Target, mannitol repressor protein: MDTKEALTGPEMGAVVLSNYRMLSAESDRGAVLLASSIIERGLSELICAYLLESDNKKDELFTGPAAPLGTLESKIAMAYRLGLIRRFVRDYLDIFRRMRNDFAHNIERYSFDDPSVTNRLNEIYRIRKVESEYLDQLFVDTKKEATVRDKFLMFFSLDMAAIQRISLTVERIAPLD

Starting binder, a 66-residue minibinder: MTKKEVKEILKNRKNYTDDELIAIIKEYFSKLTPKEQVKFIKEVFKENKENAEDIFGDFLEVIFFD

Predicted starting complex, target first:
């Protein structure tokens, strides 16, 4: 890693704000699918920044019908097992992945008003309880507390930026030879 | 540090590194409840609209990225 302060302070704030604006322009379903796509790409880039480079133009770990890291599920699992994301991050991303799958399979029924979606998001927010309560305080004057959507937009905007920062700061493993 | 001193530092944030600003905010916030921290943040944004996006990044670092 070339710098230990990549994406810090104002630069991190700009990325988070850009992510927030991008997600907030979407429907509930659109925001979930877009966040999923960006998180998945971010995890792929993080894993690639850590592992030895592929000899192939198309990285065989990620490309092909039997690619071991071809799914969001496998990328979350690998990122955790490599020590690139903490256990609680693995846990809530896995909840998110399952929720995203529900949206992908049921286009017309799912929004943040659906109890099954709300329950999954509240599981995520419970894991991030301190941050969730902080967001409630930020919205108290305008909405009494942050909505499920408000928290989704903010948390996943932060997560997209956090994964990006880790990929810029992680030190690639050393080859044996 | 006092509230007034921290606000003055943030007003003149270009004179400090990101690490210095984050450390100053962290120390000041350690004395505050989340409600008091939010109140401080809102006051700073109201008083420093020109620098709001930059200061937002500093607060994000303290609150969400420790």
């Amino acid at each position: 890693m070339d710098t230990k302060e990549a994406l810090t302070g104002p630069e991190m704030g700009a990325v988070v704000l850009s992510n927030y604006r991008m997600l907030s322009a979407e429907s509930d379903r659109g925001a979930v699918l877009l966040a999923s796509s960006i998180i998945e790409r971010g995890l792929s880039e993080l894993i690639c920044a850590y592992l030895l480079e592929s000899d192939n133009k198309k990285d065989e770990l990620f490309t092909g019908p039997a690619a071991p890291l071809g799914t969001l599920e496998s990328k979350i699992a690998m990122a955790y097992r490599l020590g690139l994301i903490r256990r609680f991050v693995r846990d809530y991303l896995d909840i998110f992945r399952r929720m995203r799958n529900d949206f992908a399979h049921n286009i017309e029924r799912y929004s943040f008003d659906d109890p099954s979606v709300t329950n999954r998001l509240n599981e995520i927010y419970r894991i991030r309880k301190v941050e969730s309560e902080y967001l409630d305080q930020l919205f108290v004057d305008t909405k009494k507390e942050a909505t499920v959507r408000d928290k989704f937009l903010m948390f996943f905007s932060l997560d997209m930026a956090a994964i990006q920062r880790i990929s810029l700061t992680v030190e690639r493993i050393a080859p044996l030879d | 540090m006092t509230k007034k001193e921290v606000k003055e530092i943030l007003k003149n944030r270009k004179n400090y590194t990101d690490d210095e600003l984050i450390a100053i905010i962290k120390e000041y916030f350690s004395k505050l409840t989340p409600k008091e921290q939010v109140k401080f943040i809102k006051e700073v944004f109201k008083e420093n609209k020109e620098n709001a996006e930059d200061i937002f990044g500093d607060f994000l670092e303290v609150i969400f990225f420790d």

The site was a largely helical surface of the target, spanning the stretch from Thr8 to Leu17, the segment from Glu131 to Asp141, and Leu158, Ala162 and Arg165. The starting binder met it with its third and fourth helices and the loop that follows them. All structures and binding effects described here were computed, and none was measured. Each mutant was built from and compared with the reference, meaning the best design up to that point, initially the starting binder.

The first mutant carried serine in place of Val38 and alanine in place of Phe64, and the predicted verdict was a large loss. In the reference, Val38 in the third helix lay against the target's Tyr134, Gln137 and Leu138, while Phe64 in the fourth lay against its Glu131 and Leu158. The mutant could not be placed reliably on the target. Both swaps removed nonpolar surface, but their effects could not be separated.

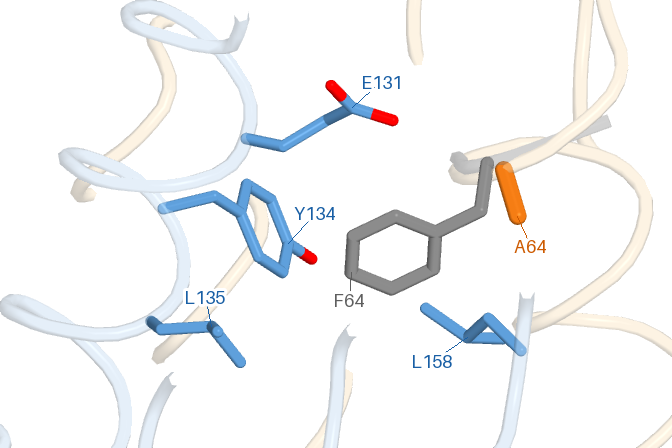
Alanine in place of Phe64, overlaid on the earlier pose near target Glu131, Tyr134, Leu135 and Leu158, with the old side chain gray, the new one orange and target residues blue. Here and below, any dashes link polar atoms that lie close in one sampled model; the discussion ignores those that don't recur across predictions.

With lysine in place of Asp19, predicted binding improved, and this mutant became the reference. Neither side chain at this second-helix position held a lasting contact with the target, so contacts did not explain the gain. A positive charge may have been better suited to the vicinity of the target's Glu5.

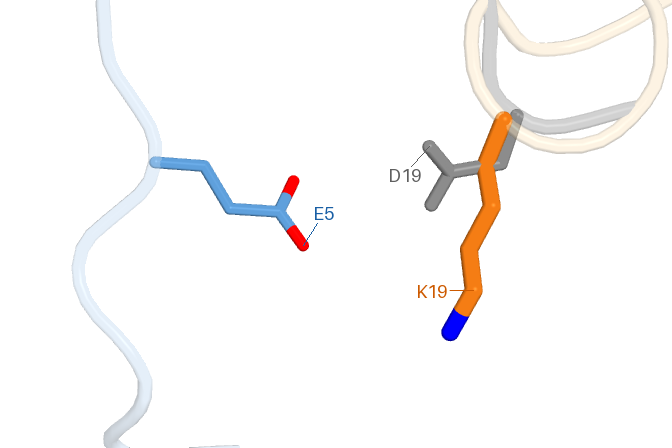
Lysine in place of Asp19, with target Glu5.

Modeling suggested that valine in place of Phe64 cost the binder much of its affinity. No dependable bound arrangement emerged. The short, branched side chain probably could not fill the space that the ring had occupied against target Glu131 and Leu158, so being hydrophobic was not enough here.

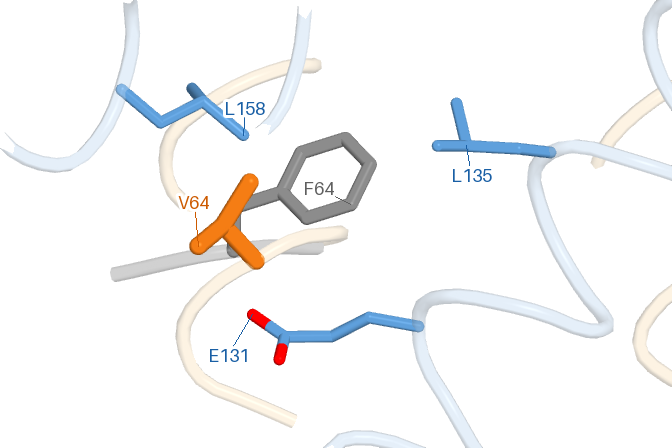
Valine in place of Phe64, overlaid on the earlier pose near target Glu131, Leu135 and Leu158.

Glycine in place of Asp54 greatly weakened the modeled interface. The aspartate had rested on the target's Pro10, and the mutant's position on the target was uncertain. Glycine offers no side chain for that contact and may also have loosened the fourth helix.

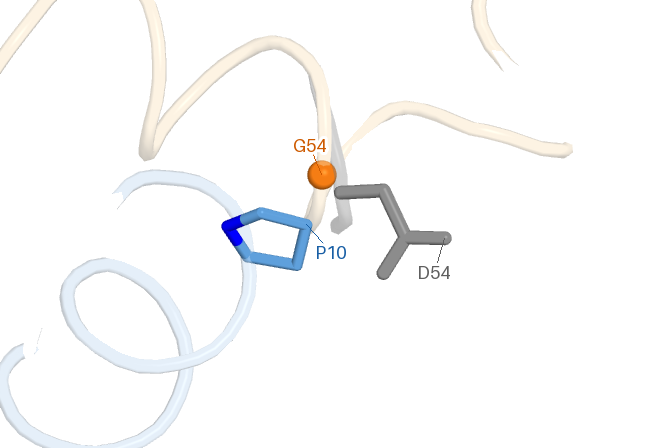
Glycine in place of Asp54, with target Pro10.

For aspartate in place of Glu53 together with tyrosine in place of Asp58, both in the fourth helix, the computed verdict was a gain. Glu53 had lain against target Leu17 and formed a salt bridge with Arg21, whereas the shorter aspartate only grazed Leu17. At position 58, a marginal contact with target Gly9 and Pro10 became full packing. A flat ring suits such an exposed patch of backbone and proline, although neither swap was tested alone. Both entered the reference.

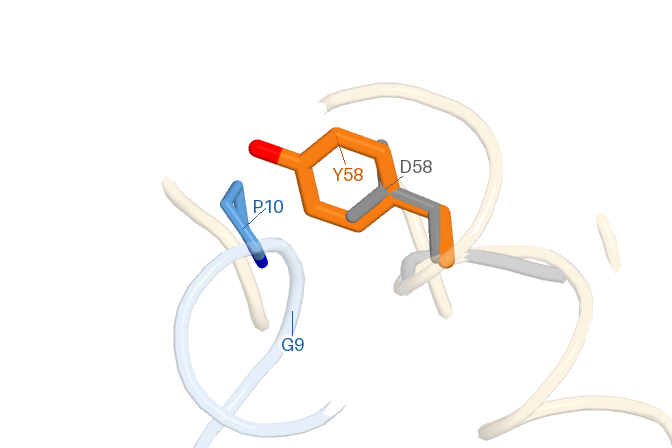
Tyrosine in place of Asp58, with target Gly9 and Pro10.

Predicted binding deteriorated sharply with tyrosine in place of Asp18. In the reference, this second-helix aspartate touched the target's Thr8 and formed a hydrogen bond with it. Tyrosine lay against Thr8 and Glu5 but lacked that bond, suggesting that extra bulk was a poor substitute for a compact polar partner.

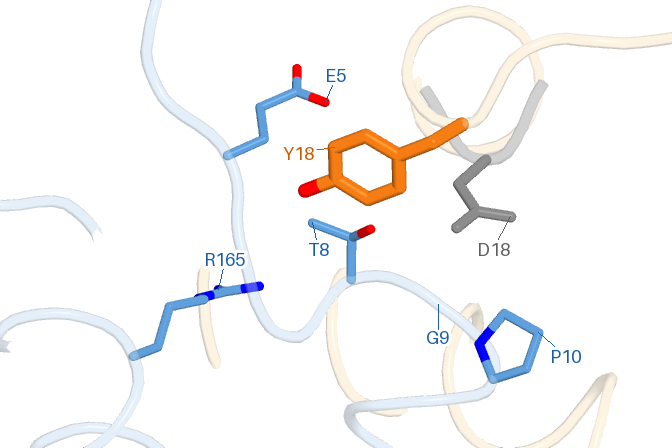
Tyrosine in place of Asp18, with target Glu5, Thr8, Gly9, Pro10 and Arg165.

Upon introducing leucine in place of Gln37 and glutamine in place of Phe64, modeling indicated a large drop in affinity. Gln37, in the third helix, had packed against and hydrogen-bonded to target Tyr134, and Phe64 had contacted target Glu131, Leu135 and Leu158. The mutant had no trustworthy placement. A polar group among those leucines could have accounted for this, so the importance of Gln37 remained unresolved.

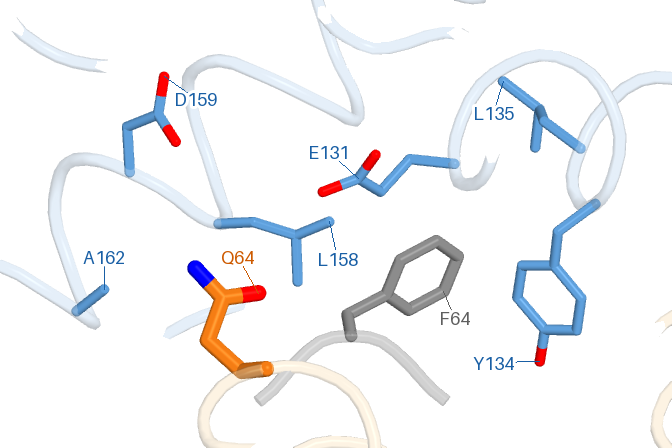
Glutamine in place of Phe64, with target Glu131, Tyr134, Leu135, Leu158, Asp159 and Ala162.

The model gave a much weaker interface for glutamate in place of Lys42. From the third helix, the lysine had formed a salt bridge with target Asp141, packed against Leu138 and donated a hydrogen bond to its backbone. Glutamate merely brushed Gln137 and Val140, and the binder's Val38 lost its contact with target Leu138. The reversed charge was probably repelled by both the aspartate and the backbone carbonyl.

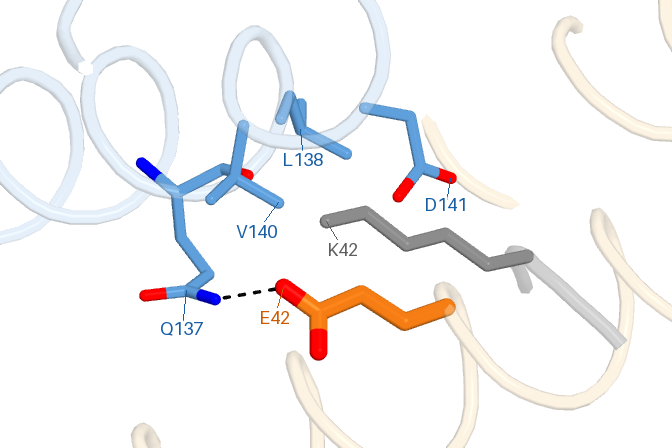
Glutamate in place of Lys42, with target Gln137, Leu138, Val140 and Asp141.

Aspartate in place of Glu61 was assessed as a loss in predicted binding. Both acids at this fourth-helix position hydrogen-bonded to the backbone of target Gly9 and paired with Arg165, so the local contacts gave no clear explanation. The binder's Asp18 no longer packed against target Thr8, perhaps because the shorter side chain required a small shift of the binder.

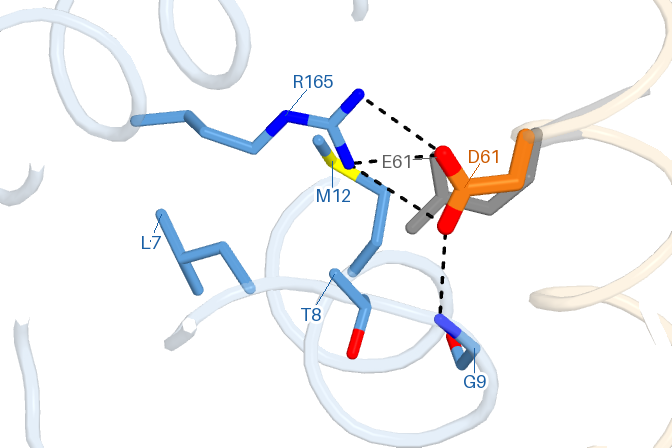
Aspartate in place of Glu61, with target Leu7, Thr8, Gly9, Met12 and Arg165.

With tyrosine in place of Leu60, computed binding deteriorated severely. The leucine had projected from the fourth helix onto the target's Val16 and Leu158, and the mutant yielded no convincing complex. This nonpolar recess may have been too tight for a larger, hydroxyl-bearing ring.

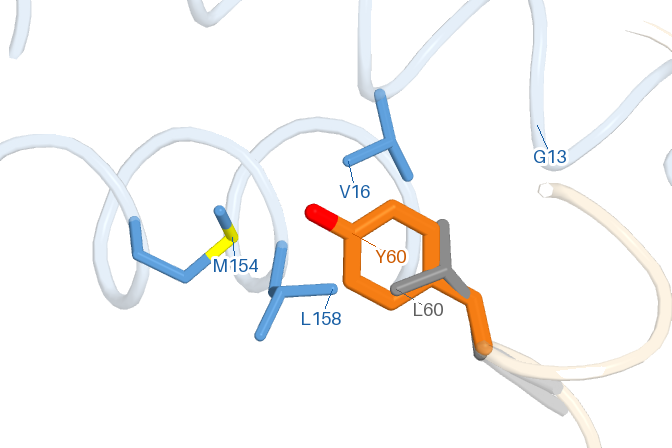
Tyrosine in place of Leu60, with target Gly13, Val16, Met154 and Leu158.

Modeling suggested that the binder lost considerable affinity with valine in place of Phe65. From the terminal loop, phenylalanine had covered target Met12, Leu158 and Ala162. Valine kept only a glancing contact with Arg165 and was apparently too short to reach the hydrophobic patch.

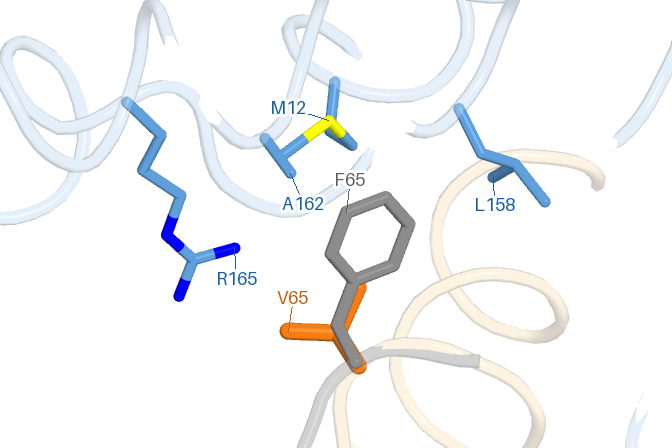
Valine in place of Phe65, with target Met12, Leu158, Ala162 and Arg165.

Glutamate in place of Asp54 left the modeled interface about as strong as before, and the swap was not adopted. The longer acid still rested on target Pro10. The binder's Asp18 and Phe56 lost packing against target Thr8 and Gly13, respectively, without evident cost.

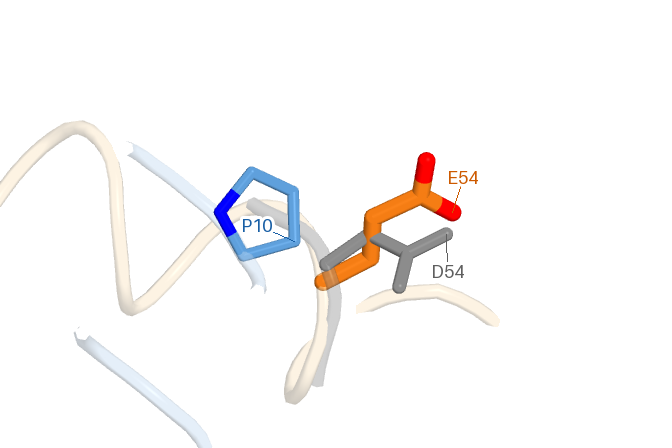
Glutamate in place of Asp54, with target Pro10.

For glutamate in place of Lys35, the predicted verdict was neutral, and lysine was kept. Either side chain lay against target Gln137 from the third helix. Unlike Lys42, this lysine had no salt bridge to the target, which probably explained its tolerance of charge reversal.

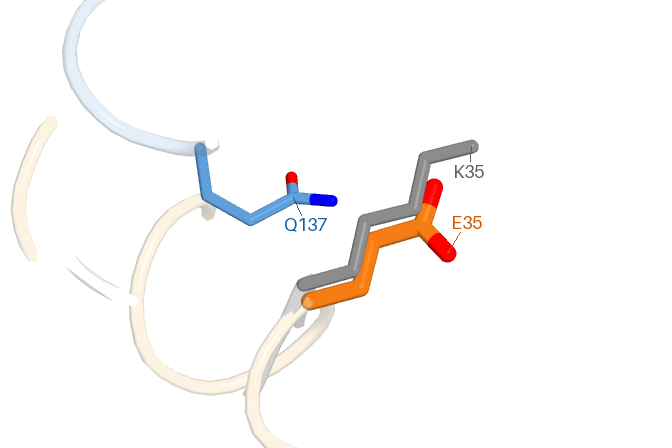
Glutamate in place of Lys35, with target Gln137.

Predicted binding fell steeply with tyrosine in place of Phe64. The ring still met target Glu131 and Leu158, and it gained hydrogen bonds to Arg128 and Asp159. However, it lost contact with Leu135, and the binder's Asp18 parted from target Thr8. Accommodating the hydroxyl may have displaced the binder, at a cost that the new bonds did not repay.

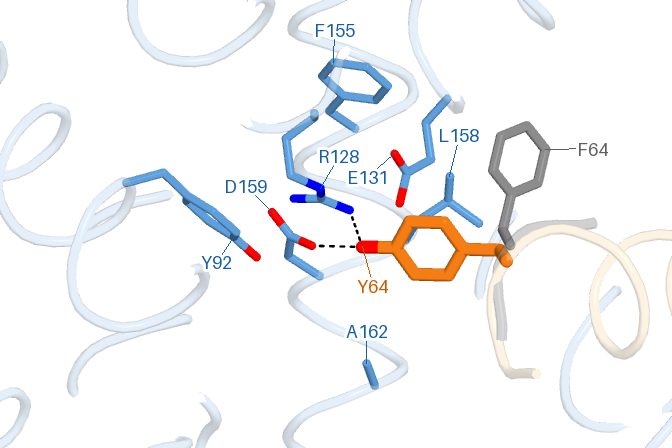
Tyrosine in place of Phe64, with target Tyr92, Arg128, Glu131, Phe155, Leu158, Asp159 and Ala162.

Modeling indicated that the binder gained affinity with isoleucine in place of Pro34, and this mutant became the reference. Proline, in the third helix, had touched only target Tyr134, whereas isoleucine contacted both Tyr134 and Glu133. The larger nonpolar side chain plausibly covered more of that target helix.

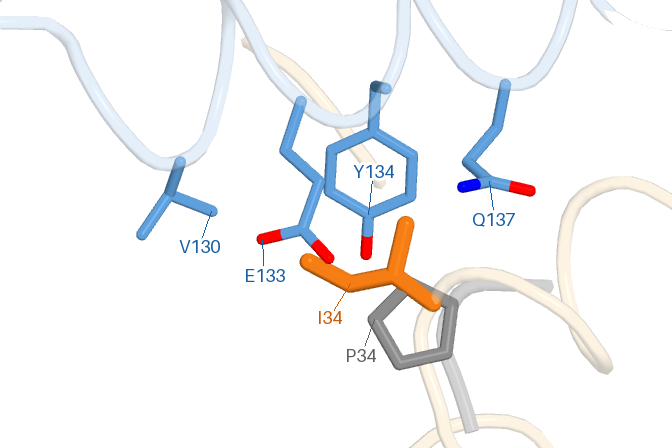
Isoleucine in place of Pro34, with target Val130, Glu133, Tyr134 and Gln137.

According to the model, leucine in place of Phe65 left the strength of the interface essentially intact, and phenylalanine was retained. Leucine lost the contact with target Ala162 but, unlike valine, still reached Met12 and Leu158. Nonpolar reach therefore seemed to matter more here than aromaticity.

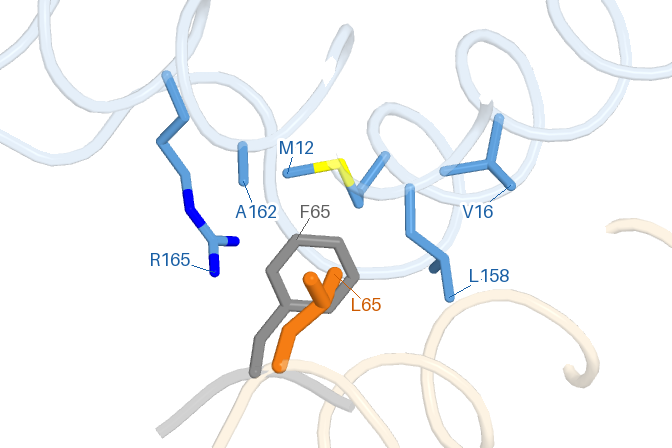
Leucine in place of Phe65, with target Met12, Val16, Leu158, Ala162 and Arg165.

Serine in place of Asp66 was computed to be neutral and was not carried forward. The terminal residue's salt bridge with target Arg86 disappeared, while the binder's Phe65 gained a contact with target Val16. The bridge may have contributed little at a mobile chain end, or the new packing may have offset its loss.

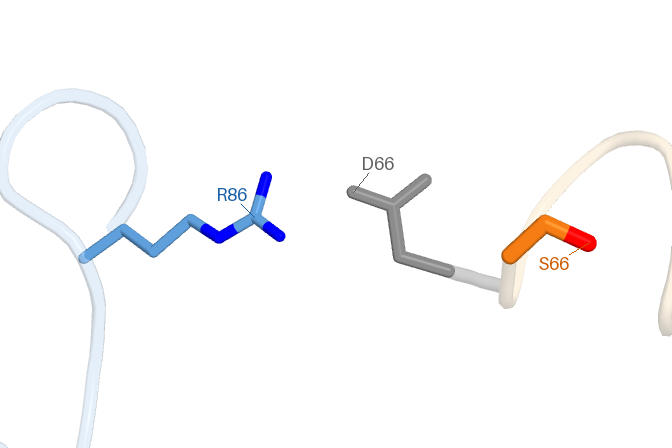
Serine in place of Asp66, with target Arg86.

With serine in place of Asp54, predicted binding persisted almost unchanged, and the reference stood. Serine still touched target Pro10. Taken with the glutamate and glycine mutants, this suggested that the position needed a side chain but not a negative charge.

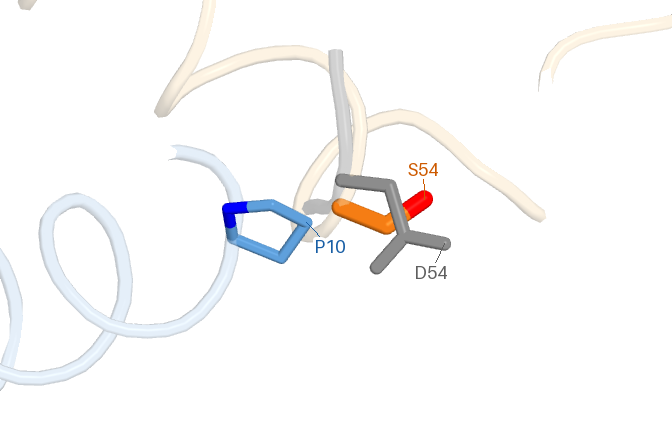
Serine in place of Asp54, with target Pro10.

The best design thus combined Lys19, Ile34, Asp53 and Tyr58. It was predicted to bind far better than the starting binder, with a confidently modeled interface in which Lys19 now lay against target Glu5.

Final binder: MTKKEVKEILKNRKNYTDKELIAIIKEYFSKLTIKEQVKFIKEVFKENKENADDIFGYFLEVIFFD

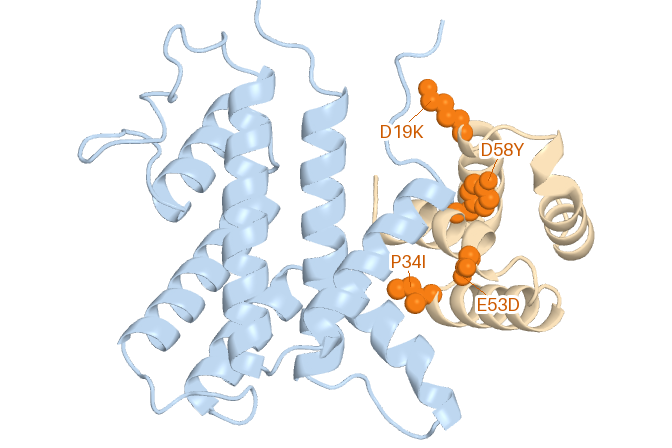
The final complex, with the target pale blue, the binder pale orange and side chains that differ from the start as orange spheres.

Overall, the predictions favored a closely fitted hydrophobic group on the binder around target Met12, Val16 and Leu158: leucine at position 60, phenylalanine at 64, and phenylalanine or leucine at 65. Around it they favored polar partners of the appropriate charge and length, namely Lys42 for target Asp141 and the Leu138 backbone, Glu61 for Gly9 and Arg165, and Asp18 for Thr8. At the edges they preferred the binder's Ile34 beside target Tyr134, its Lys19 near Glu5 and, as a pair with Asp53, its Tyr58 over Gly9 and Pro10. Binder positions 35, 54 and 66 accepted other polar residues. The swaps to avoid, by these predictions, were valine at 64 or 65, tyrosine at 18, 60 or 64, glycine at 54, charge reversal at 42 and a shorter acid at 61.